# A nanobody against a YolD-like protein

The starting design is a 117-residue nanobody that sits against a helix of a YolD-like protein from Ruminococcus.

Target sequence: MSAYDRAAQFSSFNALEGYEDMVGEEAREVGQMETLTESEMEVLNQKINLIADVLEDGHYPVLKFTYFLNDSMKQGGSYVTMTERVRKIDVVGRKIQLFRTVGASKSYMELEMDKIKDISGDLVDFIE

Starting nanobody: QVQLVESGGGLVQAGGSLRLSCAASGIIFSNLPNAWYRQDPGKQRALVARITLTLRTTYDDSVKGRFTISRDNAKNTVHLQMNSLKPEDTAVYYCNAFNLLLNLHYWGQGTQVTVSS

Computed backbone of the complex, before any changes:
Amino acid sequence: MSAYDRAAQFSSFNALEGYEDMVGEEAREVGQMETLTESEMEVLNQKINLIADVLEDGHYPVLKFTYFLNDSMKQGGSYVTMTERVRKIDVVGRKIQLFRTVGASKSYMELEMDKIKDISGDLVDFIE
Amino acid sequence: QVQLVESGGGLVQAGGSLRLSCAASGIIFSNLPNAWYRQDPGKQRALVARITLTLRTTYDDSVKGRFTISRDNAKNTVHLQMNSLKPEDTAVYYCNAFNLLLNLHYWGQGTQVTVSS
């Protein structure tokens, strides 16, 4: 096997690996987190207060969250929606804890309040 | 620009009643939780009564059955009806509203309640 043949093999492997990394990262679309208006923040605050109220009464509502997820590899991120049962509001930490079932396991996930764009569902949809 | 203004405090004999009122401008009380707090000299403010968006109320154990918090949405006011007053109820009482999203309390200037024996 010539030195040329070995160099060609390494070049093909490295080029393929780099191509997949570039395509994956460049193919993902990202944007910036939106700044809520004062009116939108007031609506969101009313919804969160109502959720906190019913949690204190021992009710755990299922609600849809529009939430900003930062991209793991690029600056920025994207909005996703998730529908989950609310577990707890951490006022000091400024987080909303949701129940999450992954397979047979039960766990929690936490949403940062600053990254929530909207909350919807029967409990809160009348707030506008 | 948020302003809360308390009224209705004063001097009253033990066993008497007072009705505190709080008027708001710059916020709407029905859109967020409201409360009455008290402050004793040298101490931090302590929750007395709280009312939520759904009119759920909570009270400090020492005032249950004697005090009633209420909200008048048409007048944008919150009230504390204080019955069967005791000397221990003597304090400065503060109106409060809470913006949970911003973790921000709005306070009035306070009103003195003095209960003599």
């Amino acid at each position: 096997m010539s030195a040329y043949d070995r160099a060609a093999q390494f070049s093909s492997f490295n080029a393929l690996e780099g191509y997949e990394d570039m395509v994956g990262e460049e193919a993902r679309e990202v944007g910036q987190m939106e700044t809520l208006t004062e009116s939108e923040m007031e609506v969101l605050n009313q919804k969160i207060n109502l959720i906190a109220d019913v949690l204190e009464d021992g009710h755990y509502p299922v609600l849809k969250f529009t939430y900003f997820l930062n991209d793991s590899m690029k600056q920025g991120g994207s909005y996703v929606t998730m529908t989950e049962r609310v577990r707890k509001i951490d006022v000091v930490g400024r987080k909303i804890q949701l129940f999450r079932t992954v397979g047979a396991s039960k766990s929690y996930m936490e949403l940062e309040m600053d990254k929530i764009k909207d909350i919807s569902g029967d409990l809160v949809d009348f707030i506008e | 620009q948020v302003q809360l203004v308390e009224s209705g405090g004063g001097l009253v004999q033990a066993g008497g009643s007072l009705r505190l009122s709080c008027a708001a401008s710059g916020i709407i009380f029905s859109n967020l939780p409201n409360a009455w707090y008290r402050q004793d000299p040298g101490k931090q403010r302590a929750l007395v009564a709280r009312i939520t968006l759904t009119l759920r109320t909570t009270y400090d154990d020492s005032v249950k059955g004697r005090f009633t918090i209420s909200r008048d949405n048409a007048k944008n006011t919150v009230h504390l009806q204080m019955n069967s007053l005791k000397p221990e109820d003597t304090a400065v009482y503060y109106c409060n509203a809470f913006n949970l999203l911003l973790n921000l309390h709005y306070w009035g200037q306070g009103t003195q309640v003095t209960v003599s024996s």

Each chain is numbered sequentially, without an antibody numbering scheme. All structures and effects on binding described here come from computational prediction, not measurement.

The nanobody's CDR2 loop faces the target's acidic Asp53, Glu56 and Asp57, while CDR1 lies against target Gln46 and Asn49. CDR3 brings its Phe98, Leu100 and Leu101 to a hydrophobic patch formed by target Met41, Leu44, Ile48, Val91 and Met113. Each step modifies the reference, the best design up to that point.

## Step 1: T54N and R56Y

In CDR2, Thr54 hydrogen-bonds to target Asp53, and Arg56 forms salt bridges with target Asp53 and Asp57. The variant ranks far worse, and the model cannot place it reliably. Losing a positive charge beside these carboxylates is a plausible cause, although either substitution could contribute.

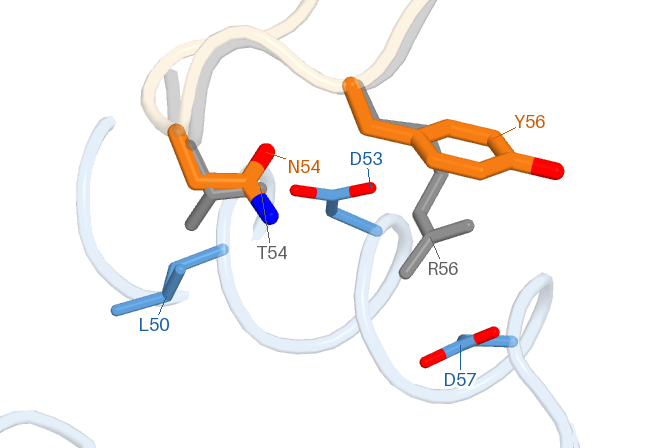
R56Y and T54N laid onto the reference pose near target Leu50, Asp53 and Asp57, with old side chains gray, new ones orange and target residues blue. These views use one predicted model apiece and draw its polar contacts as dashes; the text follows the consensus of the predictions, so the two can differ.

## Step 2: R50Y and R56N

These CDR2 arginines pair with the target's acids, Arg50 with Glu56 and Arg56 with Asp53 and Asp57. Replacing both is predicted to diminish binding sharply, and no dependable pose emerges. Neutral side chains probably compensate poorly for such concentrated negative charge.

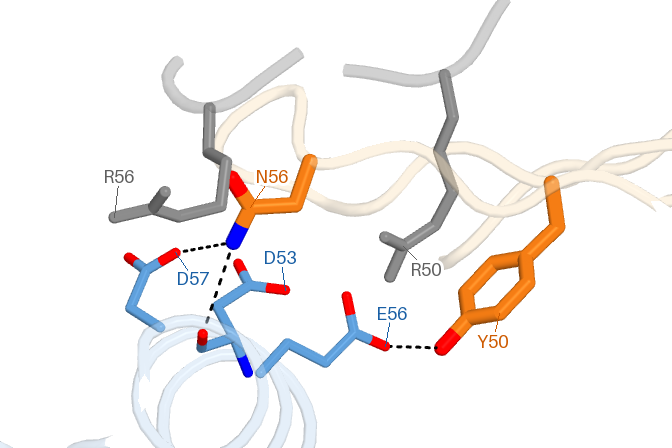
R56N and R50Y with target Asp53, Glu56 and Asp57.

## Step 3: P33D and T52D

Pro33 in CDR1 rests against target Asn49, and Thr52 in CDR2 hydrogen-bonds to target Asp53. The variant underperforms badly in silico, with its placement uncertain. Both substitutions bring carboxylates toward an acidic surface, so repulsion is a likely explanation.

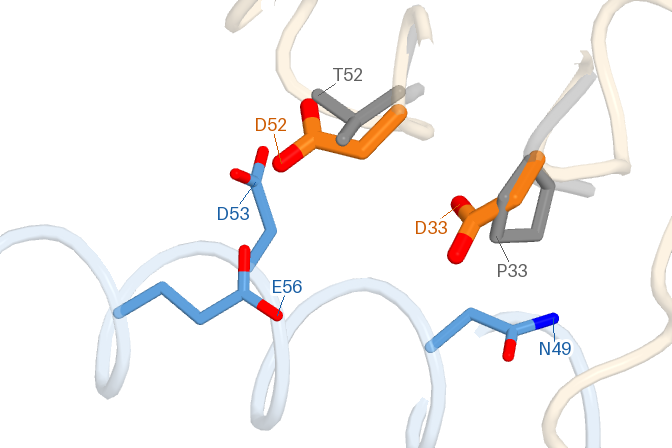
T52D and P33D laid onto the reference pose near target Asn49, Asp53 and Glu56.

## Step 4: L32F and T54G

Leu32 in CDR1 only grazes target Asn45 and Asn49, whereas Thr54 hydrogen-bonds to target Asp53. The pair ranks worse and yields no trustworthy pose. Glycine removes the threonine hydroxyl, and phenylalanine may be too bulky beside the helix, but their effects cannot be separated.

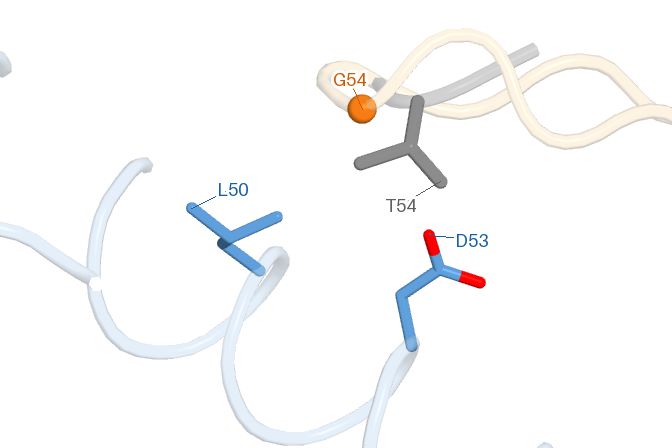
T54G with target Leu50 and Asp53.

## Step 5: R50K and N99P

Arg50 forms a salt bridge with target Glu56, and Asn99 in CDR3 lightly brushes target Asn45. This combination is expected to reduce affinity, and its binding mode is unresolved. Lysine keeps the charge, so its shorter reach or proline's constraint on the CDR3 backbone may be responsible.

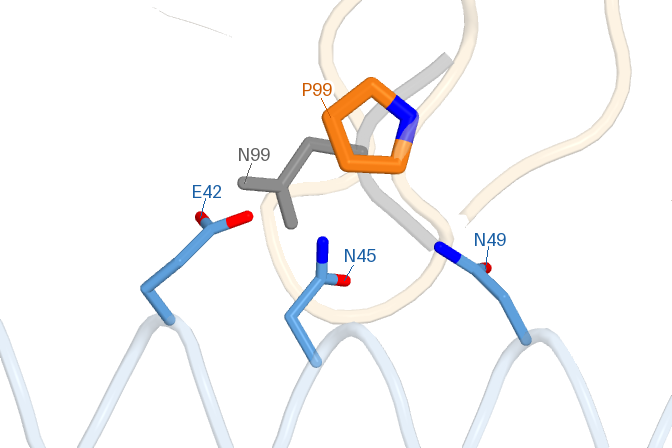
N99P with target Glu42, Asn45 and Asn49.

## Step 6: L53V

Leu53 in CDR2 lies against target Asn49. With valine here, the design ranks better and becomes the reference. The binder's Val53 touches target Asn49, Leu50 and Asp53, and its Asn31 gains a backbone hydrogen bond with target Asn49. The shorter side chain probably lets both loops settle more snugly against the helix.

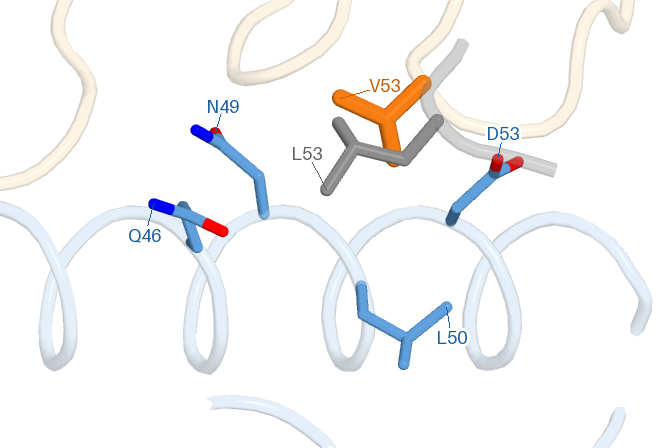
L53V with target Gln46, Asn49, Leu50 and Asp53.

## Step 7: T52R and L100E

Thr52 hydrogen-bonds to target Asp53. Leu100 contacts target Ile48, Val91 and Met113 and makes a backbone hydrogen bond with target Asn45. The variant is predicted to bind far more weakly and cannot be positioned with confidence. Burying glutamate in a hydrophobic patch would be costly, and arginine may overfill the threonine's space despite its complementary charge.

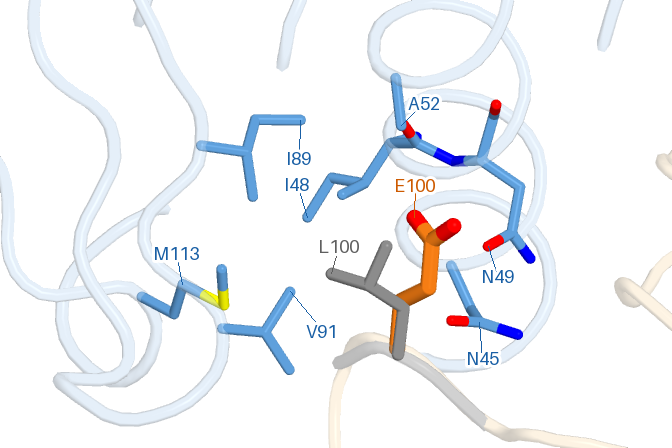
L100E laid onto the reference pose near target Asn45, Ile48, Asn49, Ala52, Ile89, Val91 and Met113.

## Step 8: N31R and V53L

Asn31 in CDR1 hydrogen-bonds to target Glu42, touches Gln46 and has a backbone hydrogen bond with Asn49. The binder's Val53 meets target Asn49, Leu50 and Asp53. The variant underperforms in silico. Arg31 forms a salt bridge with target Glu42, but the bond to Asn49 disappears, and the restored leucine shifts toward target Gln46 and Asn49. The new ion pair apparently cannot offset a poorer fit.

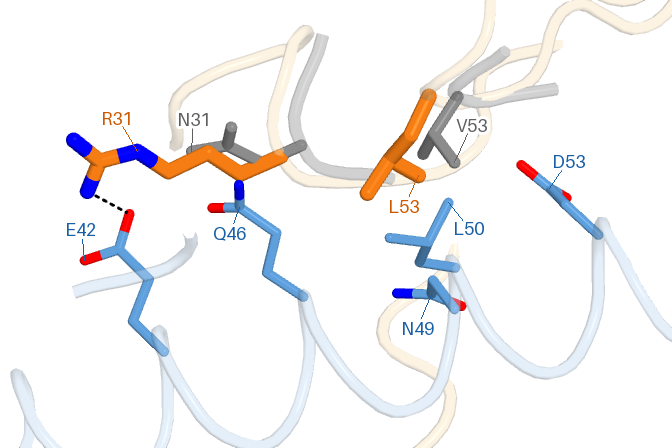
N31R and V53L with target Glu42, Gln46, Asn49, Leu50 and Asp53.

## Step 9: R50N

This substitution alone replaces the binder's Arg50, the salt-bridge partner of target Glu56. It is predicted to diminish binding. Asn50 makes no lasting contact with the target, although the binder's Arg56 gains a hydrogen bond to the backbone of target Asp53. Asparagine seems to lack the reach and charge needed here.

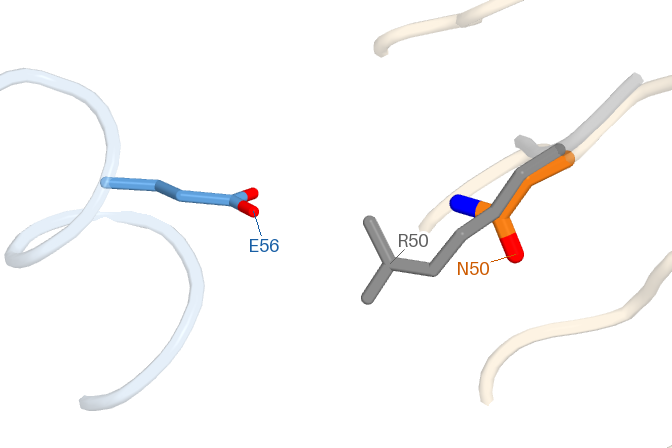
R50N with target Glu56.

## Step 10: V53L and L55G

The binder's Val53 touches target Asn49, Leu50 and Asp53, while nearby Leu55 has no persistent partner. The variant ranks worse. Gly55 also stays clear of the target, Leu53 again leans toward target Gln46 and Asn49, and the binder's Asn31 loses its backbone bond with Asn49. This resembles step 6 in reverse, though glycine may also loosen the loop.

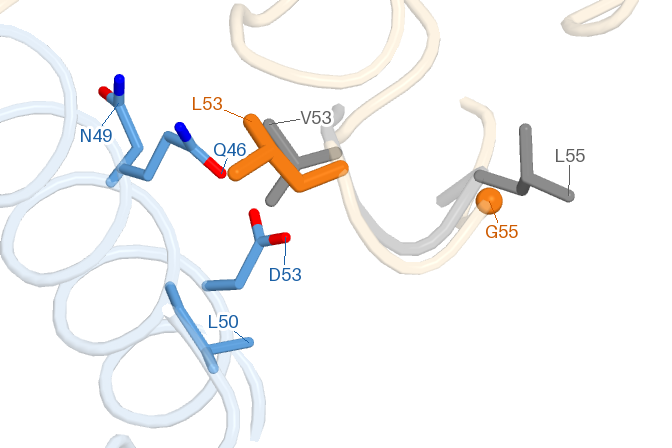
V53L and L55G with target Gln46, Asn49, Leu50 and Asp53.

## Step 11: F98W and L100F

In CDR3, Phe98 contacts target Val91, and Leu100 sits among target Ile48, Val91 and Met113. Enlarging both is expected to reduce affinity greatly, and the model finds no convincing arrangement. The side chains remain hydrophobic, which suggests that the patch lacks room for one or both.

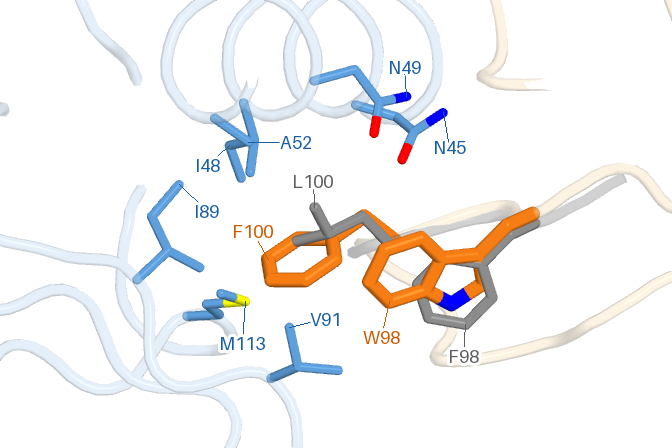
L100F and F98W with target Asn45, Ile48, Asn49, Ala52, Ile89, Val91 and Met113.

## Step 12: R50Y

The binder's Arg50, paired with target Glu56, now becomes tyrosine on its own. The design is predicted to bind more weakly. Tyr50 hydrogen-bonds to Glu56, but the binder's Leu100 loses its backbone bond with target Asn45. A neutral hydrogen bond appears to be a poor replacement for the salt bridge, and the ring may disturb the fit elsewhere.

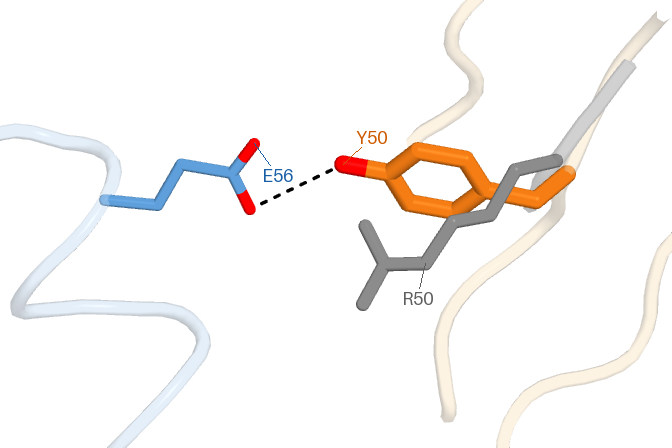
R50Y with target Glu56.

## Step 13: L101V and N103F

In CDR3, Leu101 nestles against target Met41, Leu44, Asn45 and Met113, with backbone hydrogen bonds to Asn45 and Arg94. Asn103 only skims target Val91, Val92 and Arg94. The pair ranks far worse, leaving the pose in doubt. Valine may be too short to fill the leucine's site, though phenylalanine could share the blame.

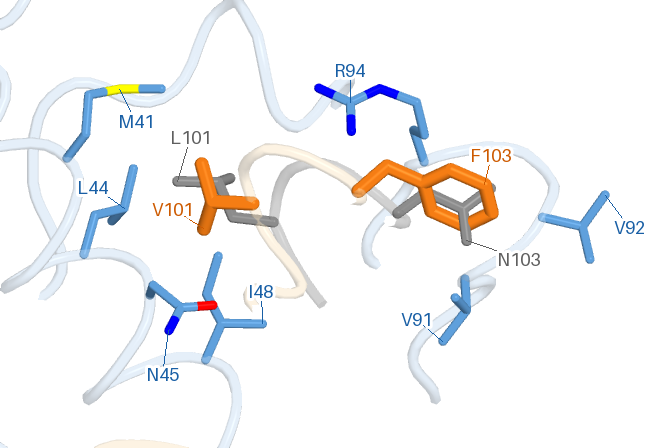
L101V and N103F with target Met41, Leu44, Asn45, Ile48, Val91, Val92 and Arg94.

## Step 14: L32N and N103H

Both binder residues make only glancing contacts, Leu32 with target Asn45 and Asn49, and Asn103 with target Val91, Val92 and Arg94. The variant strongly outperforms the reference in silico and replaces it. Asn32 hydrogen-bonds to target Asn45. His103 hydrogen-bonds to the backbone of target Val91 and lies against Val91 and Arg94. Each seems to turn a marginal contact into a specific one, but their separate contributions are unknown.

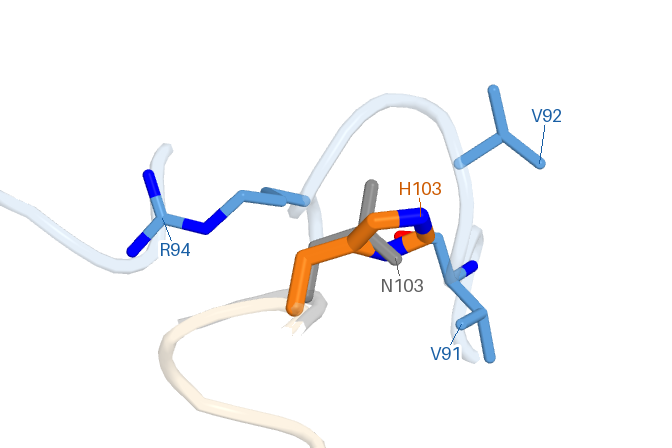
N103H with target Val91, Val92 and Arg94.

## Step 15: F29L and P33R

In CDR1, Phe29 has no regular contact with the target, and Pro33 rests against target Asn49. The pair is predicted to boost binding, and both substitutions carry forward. Leu29 remains out of contact, while Arg33 forms salt bridges with target Asp53 and Glu56. The binder's Asn31 gains contact with target Glu42 and a backbone bond with Asn45, though its Leu100 loses touch with target Ile48. Charge complementarity is the likely benefit, but Arg33 is not tested alone.

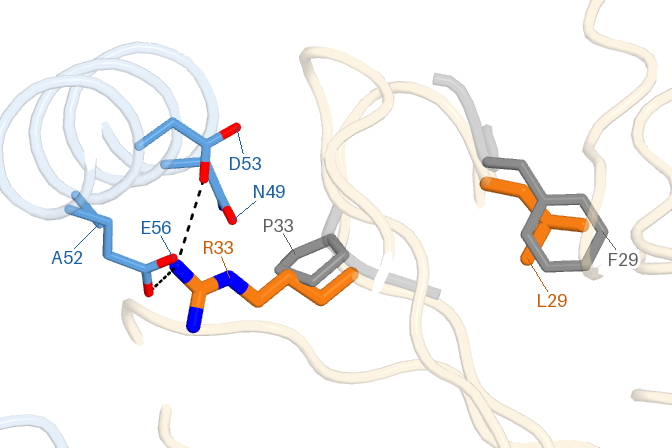
P33R and F29L with target Asn49, Ala52, Asp53 and Glu56.

## Step 16: T52L

Thr52 in CDR2 both touches and hydrogen-bonds to target Asp53. With leucine here, the design ranks far worse. Leu52 keeps the contact but cannot make the side-chain hydrogen bond. The binder's Val53 gains a backbone bond with target Asp53, yet its Arg56 loses contact with Asp53 and its salt bridge with target Glu56. Threonine's small size and hydroxyl probably help organize this charged network.

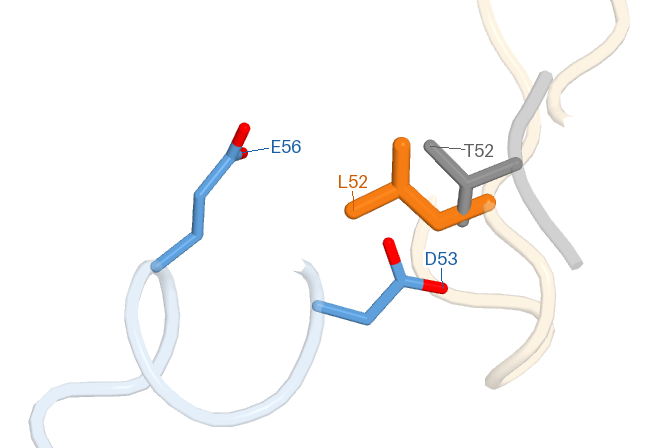
T52L with target Asp53 and Glu56.

## Step 17: L101G

Leu101 in CDR3 contacts target Met41, Leu44, Asn45 and Met113, and its backbone bonds to Asn45 and Arg94. Glycine is expected to reduce affinity severely, and no reliable pose remains. Removing the side chain presumably empties a hydrophobic site and loosens the loop, consistent with the valine variant of step 13.

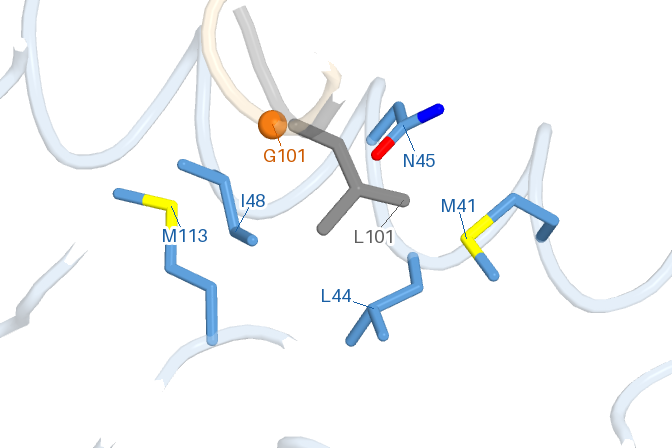
L101G with target Met41, Leu44, Asn45, Ile48 and Met113.

## Step 18: N32V and V53L

The binder's Asn32 hydrogen-bonds to target Asn45, and its Val53 now rests against target Asn49. The variant is predicted to bind much more weakly. Val32 has no stable partner, and Leu53 again meets target Gln46 and Asn49. The binder also loses Asn31's backbone bond with target Asn49, Thr54's packing against target Asp53 and Arg56's packing against target Glu56. A missing hydrogen bond probably compounds leucine's poorer fit.

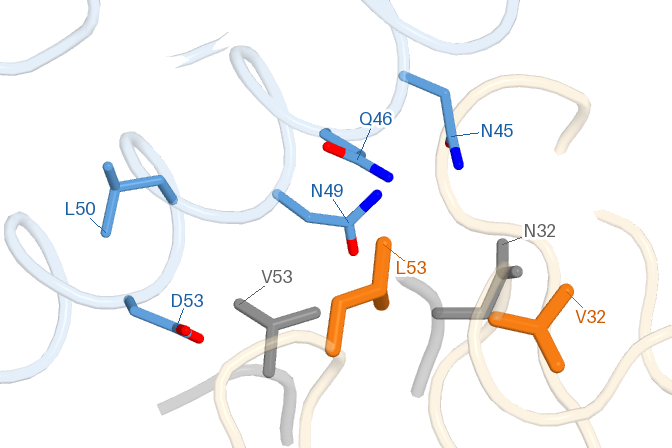
V53L and N32V with target Asn45, Gln46, Asn49, Leu50 and Asp53.

## The best design and what the target favors

The best design is the reference from step 15, carrying F29L, L32N, P33R, L53V and N103H. It ranks far better than the start, and its interface is predicted with confidence.

Final nanobody: QVQLVESGGGLVQAGGSLRLSCAASGIILSNNRNAWYRQDPGKQRALVARITVTLRTTYDDSVKGRFTISRDNAKNTVHLQMNSLKPEDTAVYYCNAFNLLLHLHYWGQGTQVTVSS

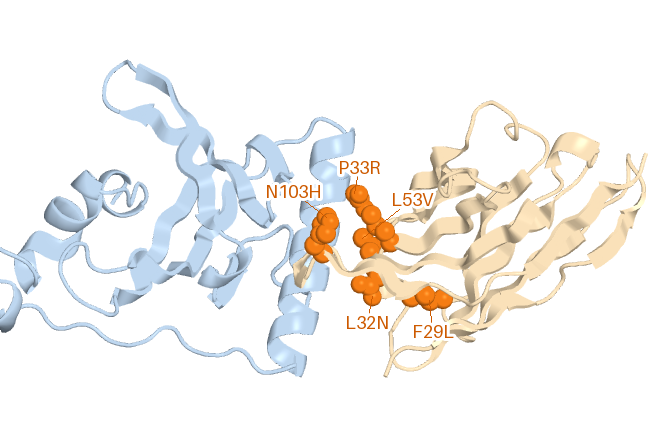
The final complex, with the target pale blue, the binder pale orange and side chains that differ from the start shown as orange spheres.

Opposite the target's Asp53, Glu56 and Asp57, the predictions favor long, positively charged side chains, supplied by the binder's Arg33, Arg50 and Arg56. Small hydroxyl-bearing residues at binder positions 52 and 54 complete this network, and compact valine suits position 53 better than leucine.

Along the target's Glu42, Asn45 and Asn49, they favor the hydrogen-bonding amides of binder Asn31 and Asn32. At the hydrophobic patch, they favor Phe98, Leu100 and Leu101 in the binder, with His103 reaching the backbone of target Val91.

They disfavor acids facing the acidic helix, neutral replacements for the arginines, and charge or extra bulk in the hydrophobic patch, although much of that evidence comes from paired substitutions. The clearest changes to avoid, each tested alone, are losing the charge at binder position 50, replacing its Thr52 with leucine and removing the side chain of its Leu101.